Scientist: An arginine sits on a helix of our target, the TRASH domain-containing protein, flanked in sequence by an aspartate and a tyrosine. The target reads: MVENGMTVNVKFKEPRVIGECAGCGGEIVEGETIVEFPDGLMIHYDRYCAMAFCLESGERKTVWK

The starting antibody Fv, numbered sequentially along each chain, is: VH: QVQLQESGPGLVKPSETLSLTCSVSGGSVRSHDSTWIRQPPGKGLEWVGYIIRSGRAYYNPSLKSRITISVAPSKNHFSLELTSMTAADTAVYYCARGEGPGEPGFAYWGQGTLVTVSS VL: DIVMTQSPVSLPVTPGEPASISCNSSQSLLRNKRTYNLDWYLQKPGQSPKLMIYLVFIRDFGVPDRFSGSGSGTDFTLKISRVEAEDVGVYYCMQNLKNSYTFGPGTRVDIK

A model of the two together, with the target as the first chain:
């Protein structure tokens, strides 16, 4: 089925929502690459979600000698 | 590299509907959330709204009743419709998206298109 | 809804000198326990905005390390350790909670 402007529905459906990213809080949809942790938490495989997750789980600090 | 390009009319009459299209190249419109932002001449940036991959849209409350954002996957486009245009809607309109699929910030921007509301 | 403010409105700078821009939100930008949803953008004259800093302090690719971000709660700061001529333009902070985004009004940085 081909979209031709006004009303044609694409044959492919929107991806199914699988869960929520523990990094950004956004949806995780079927077909995405994610990182899954042993406790079942998932994050999007991208720089933002990885860093946000690390900052939630750890403590940002400056180390001194 | 992903590139975004706005297109549509530069001039809209008061009370008419603005329709803008953002063309996505070097990537898929289906892979990321799709965002519209505008900037009145000489003024600051204003978020208009975005649509996530599942098809749910979120709109700026000040514009909410006038906005529709949609995706045309077969053309690799997404679009903005803004009804009942007034002089206050004169702005440069940008399309934007993040680096990551769900990244809420905007690492990629189109070059912007000026829309003037004038009789 | 979250109101964002920035100070100063205009910041004339001398090349080689430091610069500091403040951004304040009407409510905490804490998303969960430790992360704040605050980004910084630079719009150079005649150009589209460019993402500079995300998650308060993380530089986007290609952003020089003379740019740094800091802050928590409702108060955030962008610093430029040594201003260069290419740094002129308008700096915007933005809160980016997933379903609602608000930009600050902008701080214009010019060479004096």
């Amino acid at each position: 089925m081909v979209e031709n402007g006004m009303t044609v529905n694409v044959k492919f459906k929107e991806p199914r929502v699988i869960g929520e990213c523990a990094g950004c809080g956004g949806e995780i949809v079927e077909g995405e690459t994610i990182v899954e942790f042993p406790d079942g938490l998932m994050i999007h495989y991208d720089r933002y979600c990885a860093m946000a997750f690390c900052l939630e789980s750890g403590e940002r600090k400056t180390v001194w000698k | 590299q992903v590139q975004l390009q706005e297109s549509g009319p530069g001039l809209v009459k008061p009370s008419e509907t603005l329709s803008l299209t953002c063309s996505v190249s070097g990537g898929s419109v289906r892979s990321h959330d799709s965002t519209w932002i505008r900037q009145p001449p000489g003024k600051g940036l204003e978020w208009v709204g975005y649509i996530i991959r599942s098809g749910r849209a979120y709109y700026n409350p000040s514009l909410k009743s006038r906005i529709t954002i949609s995706v045309a996957p077969s053309k690799n486009h997404f679009s903005l419709e803004l009804t009942s245009m007034t002089a206050a809607d004169t702005a440069v309109y940008y399309c934007a998206r993040g680096e990551g699929p769900g990244e809420p910030g905007f690492a990629y921007w189109g070059q912007g298109t000026l829309v003037t509301v004038s009789s | 809804d979250i109101v964002m403010t920035q100070s100063p409105v205009s910041l004339p700078v001398t090349p080689g000198e430091p610069a500091s821009i403040s951004c304040n939100s009407s409510q905490s930008l804490l998303r969960n326990k430790r992360t704040y949803n605050l980004d910084w953008y630079l719009q150079k004259p005649g150009q589209s905005p460019k993402l500079m800093i995300y998650l308060v302090f993380i530089r986007d690719f290609g952003v020089p390390d003379r740019f740094s971000g800091s802050g928590s709660g409702t108060d955030f700061t962008l610093k430029i350790s040594r201003v260069e001529a290419e740094d002129v333009g308008v700096y915007y902070c933005m809160q980016n909670l997933k379903n609602s985004y608000t930009f600050g009004p902008g701080t214009r940085v010019d060479i004096k």

Colleague: That is the target's Arg47, between Asp46 and Tyr48. All the structures and binding effects here are computed, not measured. Each design is compared with the template, meaning the best design so far.

Scientist: Should I expect light L55M+F57Q to boost binding?

Colleague: No, expect a decline. In CDR-L2, light Leu55 rests against the target's helical Tyr48, Met51 and Ala52, and light Phe57 against its Leu55 and Arg60. The variant has no reliable pose. A more flexible chain and a polar amide may suit this largely hydrophobic surface poorly, but their effects cannot be separated.

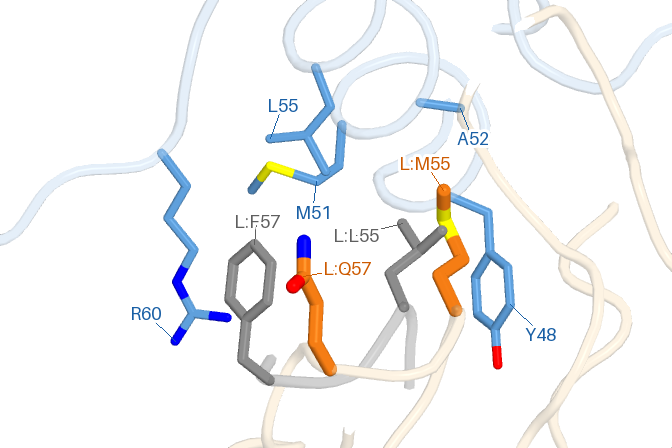
Light L55M+F57Q near target Tyr48, Met51, Ala52, Leu55 and Arg60, with old side chains gray, new ones orange and the target blue. The close-ups each come from a single predicted structure, whose polar contacts are dashed; the text counts only contacts that most of the models share.

Scientist: Does heavy P101T gain or lose affinity?

Colleague: It gains predicted affinity and becomes the template. Heavy Pro101, in CDR-H3, simply lies against target Asp46, whereas threonine hydrogen-bonds to it through the backbone. Proline lacks a backbone NH, so replacing it plausibly supplies a donor for that acid.

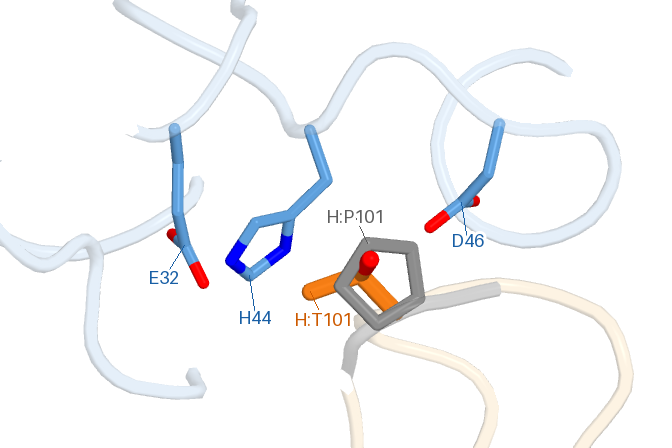
Heavy P101T with target Glu32, His44 and Asp46.

Scientist: Suppose heavy E103S were present. Would this be a poorer binder?

Colleague: Yes, the prediction is a poorer one. Heavy Glu103, also in CDR-H3, forms a salt bridge with target Arg47 and touches Tyr48. Serine keeps only the tyrosine contact. The pose shifts, and new links elsewhere, including heavy Arg56 to target Glu14, apparently fail to repay the lost charge pair.

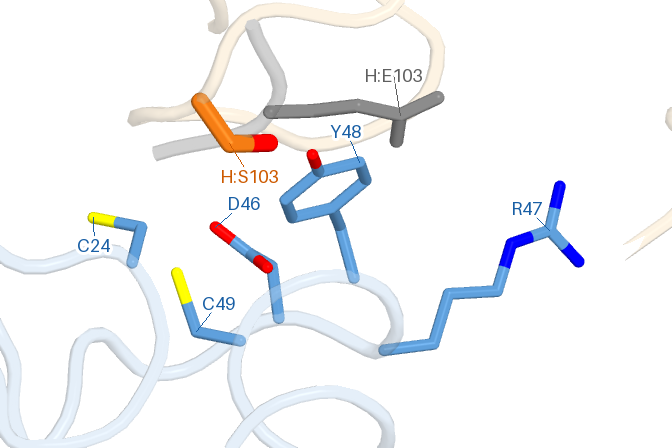
Heavy E103S with target Asp46, Arg47 and Tyr48.

Scientist: Is light N32P predicted to strengthen or weaken binding?

Colleague: To weaken it greatly. Light Asn32, in CDR-L1, sits against target Glu56. Proline hardly reaches that residue, although light Lys33 moves against it. So small a contact change explains little; perhaps proline's ring constrains a loop that binds Glu56 through its backbone.

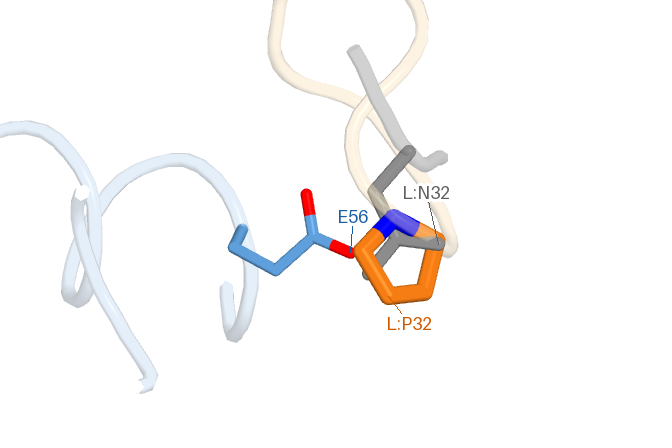
Light N32P with target Glu56.

Scientist: Would heavy G102R with light F57L boost binding?

Colleague: No, a steep decline is likely. Heavy Gly102 makes a backbone hydrogen bond to target Asp46, and light Phe57 covers the target's Leu55 and Arg60. With both changed, no dependable pose emerges. Arginine could crowd CDR-H3 and leucine could cover less surface, but this design cannot apportion the loss.

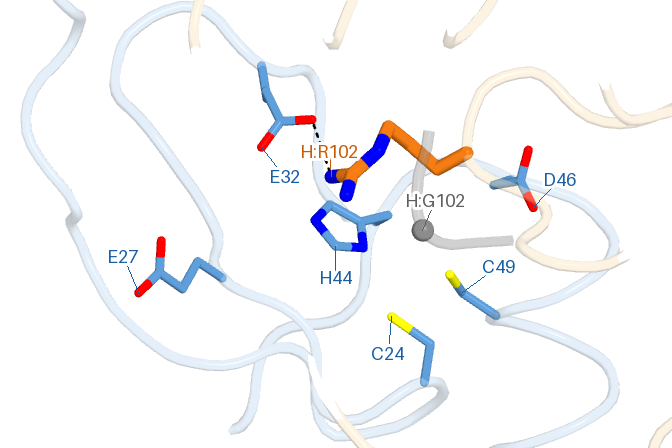
Heavy G102R with target Cys24, Glu27, Glu32, His44, Asp46 and Cys49.

Scientist: Explain whether heavy R53Y gains or loses affinity.

Colleague: It loses a great deal of predicted affinity. From CDR-H2, heavy Arg53 pairs with target Glu32 and hydrogen-bonds to the backbone of Glu27. The tyrosine variant cannot be placed with confidence. A rigid, neutral ring probably cannot replace a flexible positive side chain beside these acids.

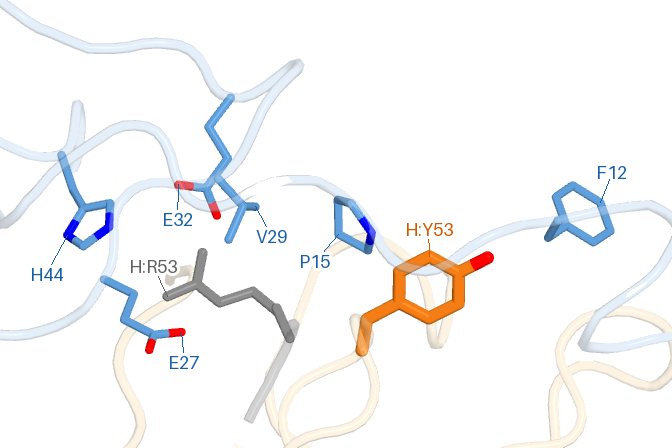
Heavy R53Y laid onto the template's pose, near target Glu27, Val29, Glu32 and His44.

Scientist: With light K33I, would the binder be poorer?

Colleague: Yes, far poorer in the prediction. Light Lys33 bonds to target Glu56 through its backbone, and so does isoleucine. However, the pose shifts, and heavy Ser54 and Thr101 lose their hydrogen bonds to target Glu27 and Asp46 while other contacts form. The local contact doesn't explain this, though lysine's charge may suit the acidic surroundings.

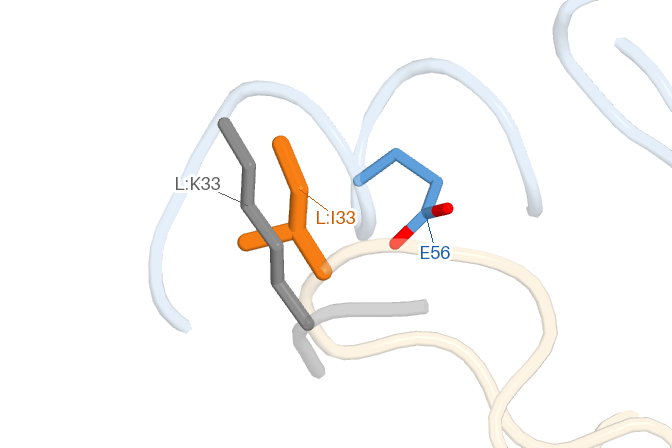
Light K33I with target Glu56.

Scientist: Does heavy G102A+E103P strengthen or weaken binding?

Colleague: It is predicted to weaken it sharply. Glycine's backbone bond to target Asp46 gives way to alanine grazing Cys24. Proline holds no lasting contact where glutamate engaged Arg47 and Tyr48. Both substitutions restrict the backbone and one removes a charge, so either could be responsible.

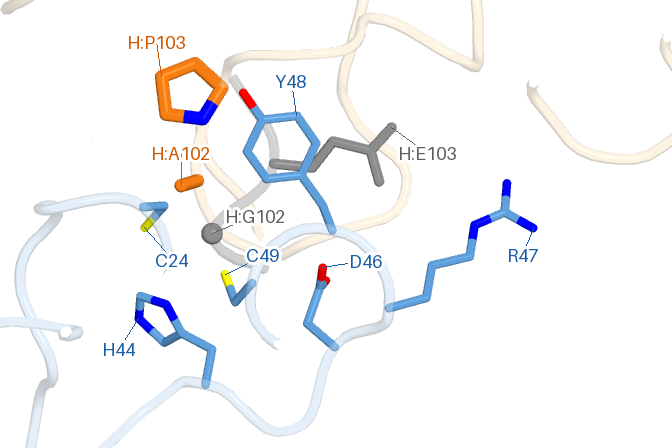
Heavy G102A+E103P with target Cys24, Asp46, Arg47 and Tyr48.

Scientist: Should I expect a boost from heavy G100S?

Colleague: No, expect a large drop. Heavy Gly100 only brushes target Asp46, yet serine leaves the complex without a trustworthy pose. The contacts offer no explanation. CDR-H3 may need a backbone turn here that glycine adopts most easily.

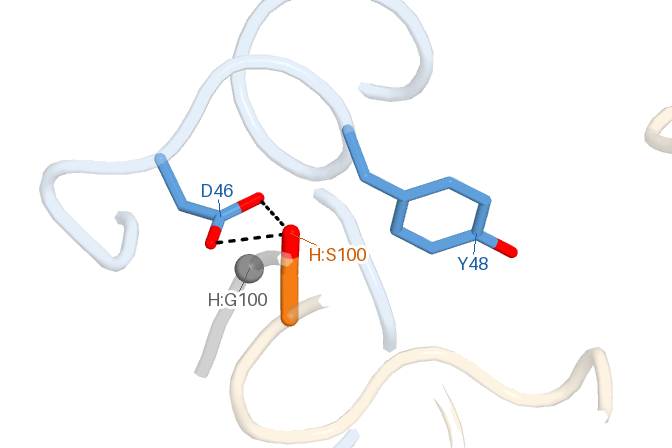
Heavy G100S with target Asp46 and Tyr48.

Scientist: Is affinity gained or lost with heavy S54R and light D60Y together?

Colleague: Much of the predicted affinity is lost. Heavy Ser54 hydrogen-bonds to target Glu27, and light Asp60, in CDR-L2, forms a salt bridge with Arg47. The variant finds no convincing pose. Both substitutions put bulk in place of a short polar partner, and the pair cannot tell us which matters more.

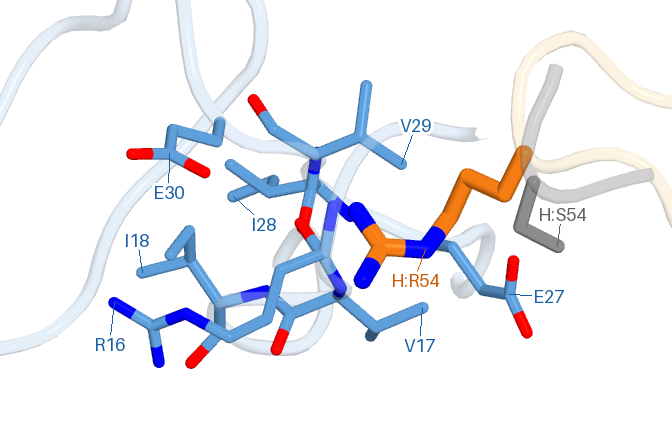
Heavy S54R laid onto the template's pose, near target Val17, Glu27 and Val29.

Scientist: Suppose light F57L stood alone. Would binding be poorer?

Colleague: Yes, it is predicted to be much poorer, again without a reliable pose. This substitution is thus damaging even without heavy G102R. Phenylalanine's broad ring probably covers the target's Leu55 and Arg60 in a way that neither leucine nor the earlier glutamine can.

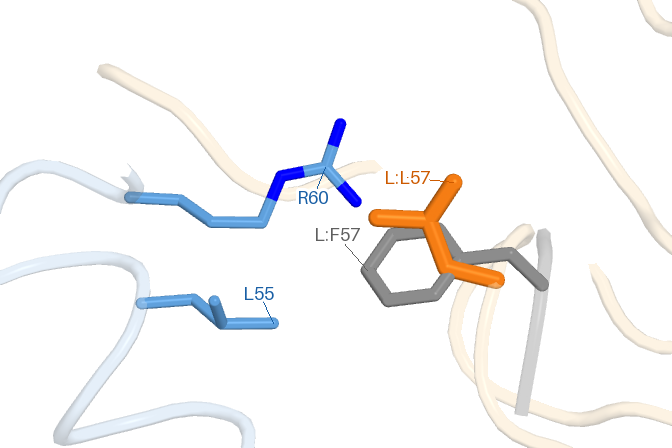
Light F57L with target Leu55 and Arg60.

Scientist: Is heavy E103Q predicted to strengthen or weaken binding?

Colleague: To weaken it. Glutamine has nearly glutamate's shape but keeps no stable contact with target Arg47 or Tyr48. Heavy Gly102 also lets go of target Asp46, and light Tyr54 of Arg47. Taken with serine and proline, this suggests that the position needs a negative charge.

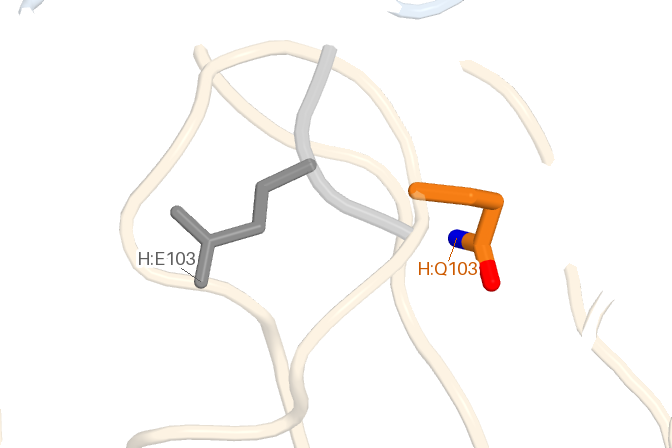
Heavy E103Q with the old binder laid onto the new pose, where no target residue is close enough to be drawn.

Scientist: Would heavy I52S boost binding?

Colleague: Yes, a boost is likely, and this becomes the template. Heavy Ile52, in CDR-H2, scarcely meets target Glu27, while serine hydrogen-bonds to it and heavy Ser54 adds a backbone bond. A small hydroxyl seems to suit this strand's carboxylate better than a hydrocarbon. The gain comes even though Glu27 loses its salt bridge with heavy Arg56 and lies near the like-charged heavy Asp33.

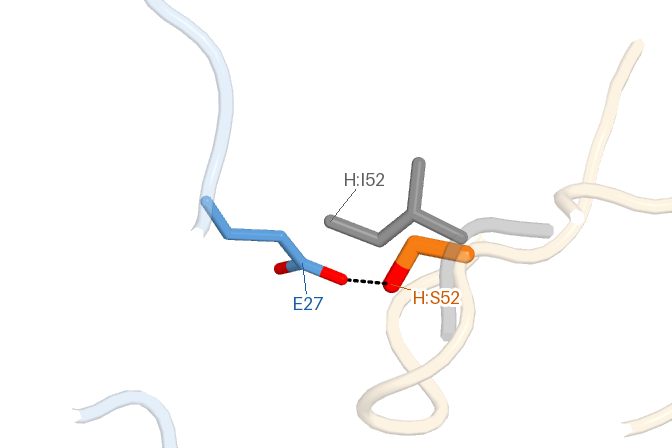
Heavy I52S with target Glu27.

Scientist: Explain whether light T35S+N37R gains or loses affinity.

Colleague: It gains predicted affinity, and both CDR-L1 substitutions enter the template. Light Ser35 keeps threonine's hydrogen bonds to target Glu56 but drops the one to the Ala52 backbone. Light Asn37 only skims target Tyr48, whereas arginine bonds to the backbone of Gly23 and Cys24 and lies against Cys24. Light Arg31 moves from those residues to target Gly25. Arginine's reach suits exposed backbone carbonyls, but the credit belongs to the pair.

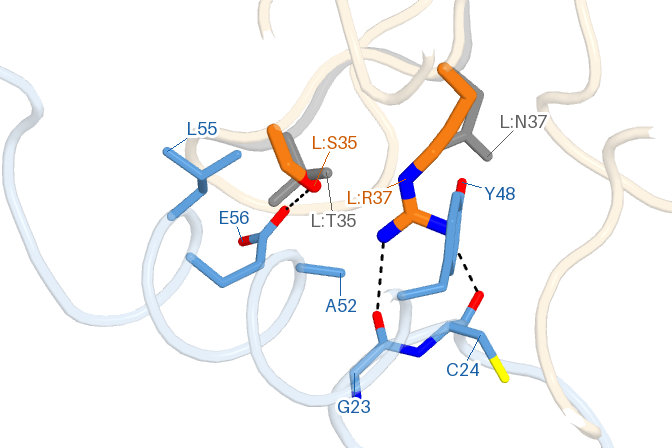
Light T35S+N37R with target Gly23, Cys24, Tyr48, Ala52 and Glu56.

Scientist: If heavy P104F were present, would this be a poorer binder?

Colleague: Yes, a far poorer one is predicted. Heavy Pro104, in CDR-H3, leans on target Tyr48. Phenylalanine spreads further, onto Cys24, Cys49 and Ala52, but heavy Glu103 loses its salt bridge with target Arg47, and heavy Glu99 leaves that arginine too. The extra bulk seems to rearrange the loop at a cost the added packing cannot cover.

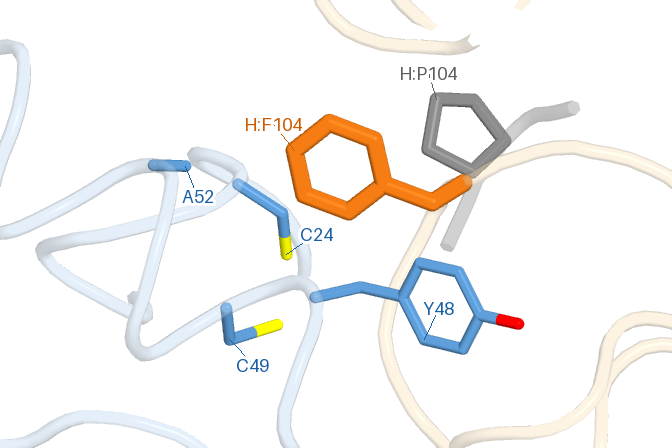
Heavy P104F with target Cys24, Tyr48, Cys49 and Ala52.

Scientist: Does light D60Y alone strengthen or weaken binding?

Colleague: It is predicted to weaken it severely. Aspartate's salt bridge with target Arg47 disappears, and tyrosine finds no steady partner. Heavy Glu103 loses its bridge as well, although heavy Glu99 forms one. A short acid here probably helps hold Arg47 in place. This substitution could account for the earlier paired loss, leaving the effect of heavy S54R unknown.

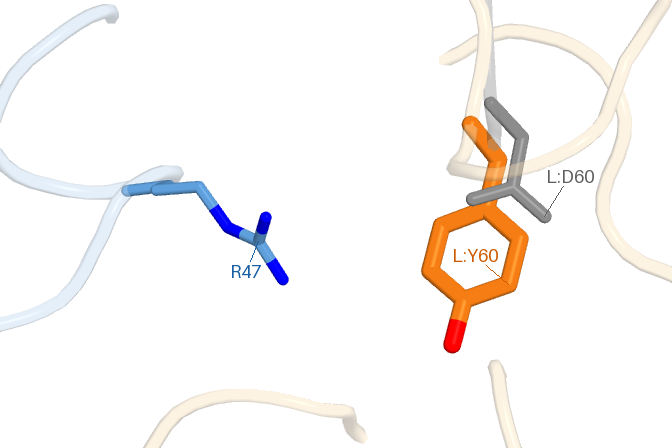
Light D60Y with target Arg47.

Scientist: Should I expect light R37I to boost binding?

Colleague: No, expect a major decline. Isoleucine touches target Cys24 and Tyr48 but cannot make arginine's hydrogen bonds to the Gly23 and Cys24 backbone. Light Arg31 returns to that loop, apparently without making up the difference. Since asparagine hardly reached the target, the position seems to reward a long hydrogen-bond donor.

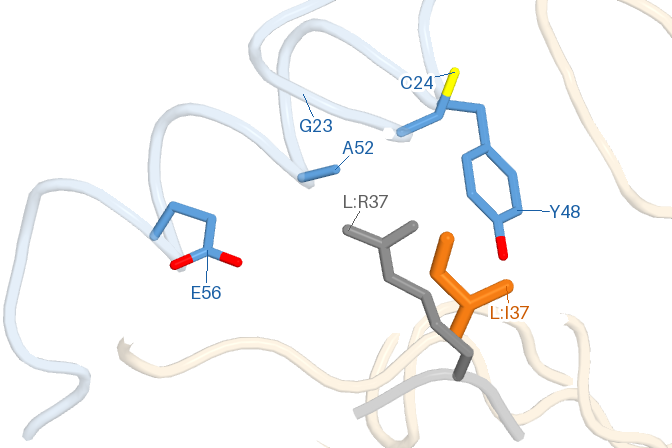
Light R37I with target Gly23, Cys24 and Tyr48.

Scientist: Which design is best overall?

Colleague: The one with heavy I52S+P101T and light T35S+N37R. Its predicted binding is far better than the start's, and its interface is modelled with confidence. It reads: VH: QVQLQESGPGLVKPSETLSLTCSVSGGSVRSHDSTWIRQPPGKGLEWVGYISRSGRAYYNPSLKSRITISVAPSKNHFSLELTSMTAADTAVYYCARGEGTGEPGFAYWGQGTLVTVSS VL: DIVMTQSPVSLPVTPGEPASISCNSSQSLLRNKRSYRLDWYLQKPGQSPKLMIYLVFIRDFGVPDRFSGSGSGTDFTLKISRVEAEDVGVYYCMQNLKNSYTFGPGTRVDIK

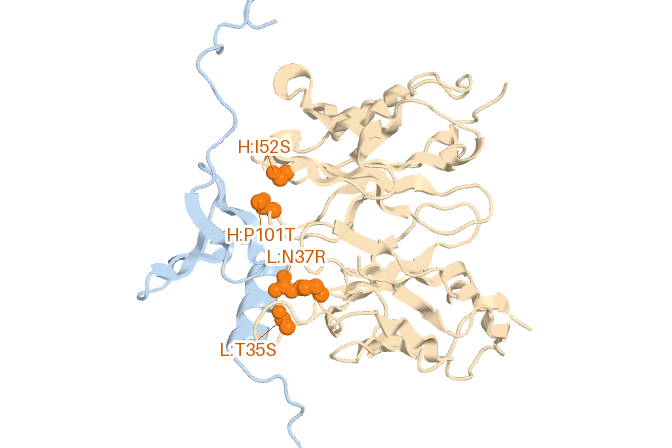
The final complex, with the target pale blue, the binder pale orange and side chains that differ from the start as orange spheres.

Scientist: What does this target want from a binder?

Colleague: The predictions favor acids at heavy 103 and light 60 around the target's Arg47. For its acidic residues, they favor small hydroxyls at heavy 52 and 54 facing Glu27, arginine at heavy 53 facing Glu32, and backbone donors at heavy 101 and 102 facing Asp46. The target's Glu56 is held by the backbone of light 33 to 35 and the hydroxyl of light Ser35, while its Gly23 and Cys24 suit arginine at light 37. Light Leu55 and the aromatic light Phe57 cover the helical surface and target Arg60.

They also favor keeping the glycines and compact Pro104 of heavy CDR-H3, along with light Asn32 and Lys33. The changes to avoid are neutralizing the charge pairs, stiffening the loop backbones and trading hydrogen bonds or salt bridges for hydrophobic bulk.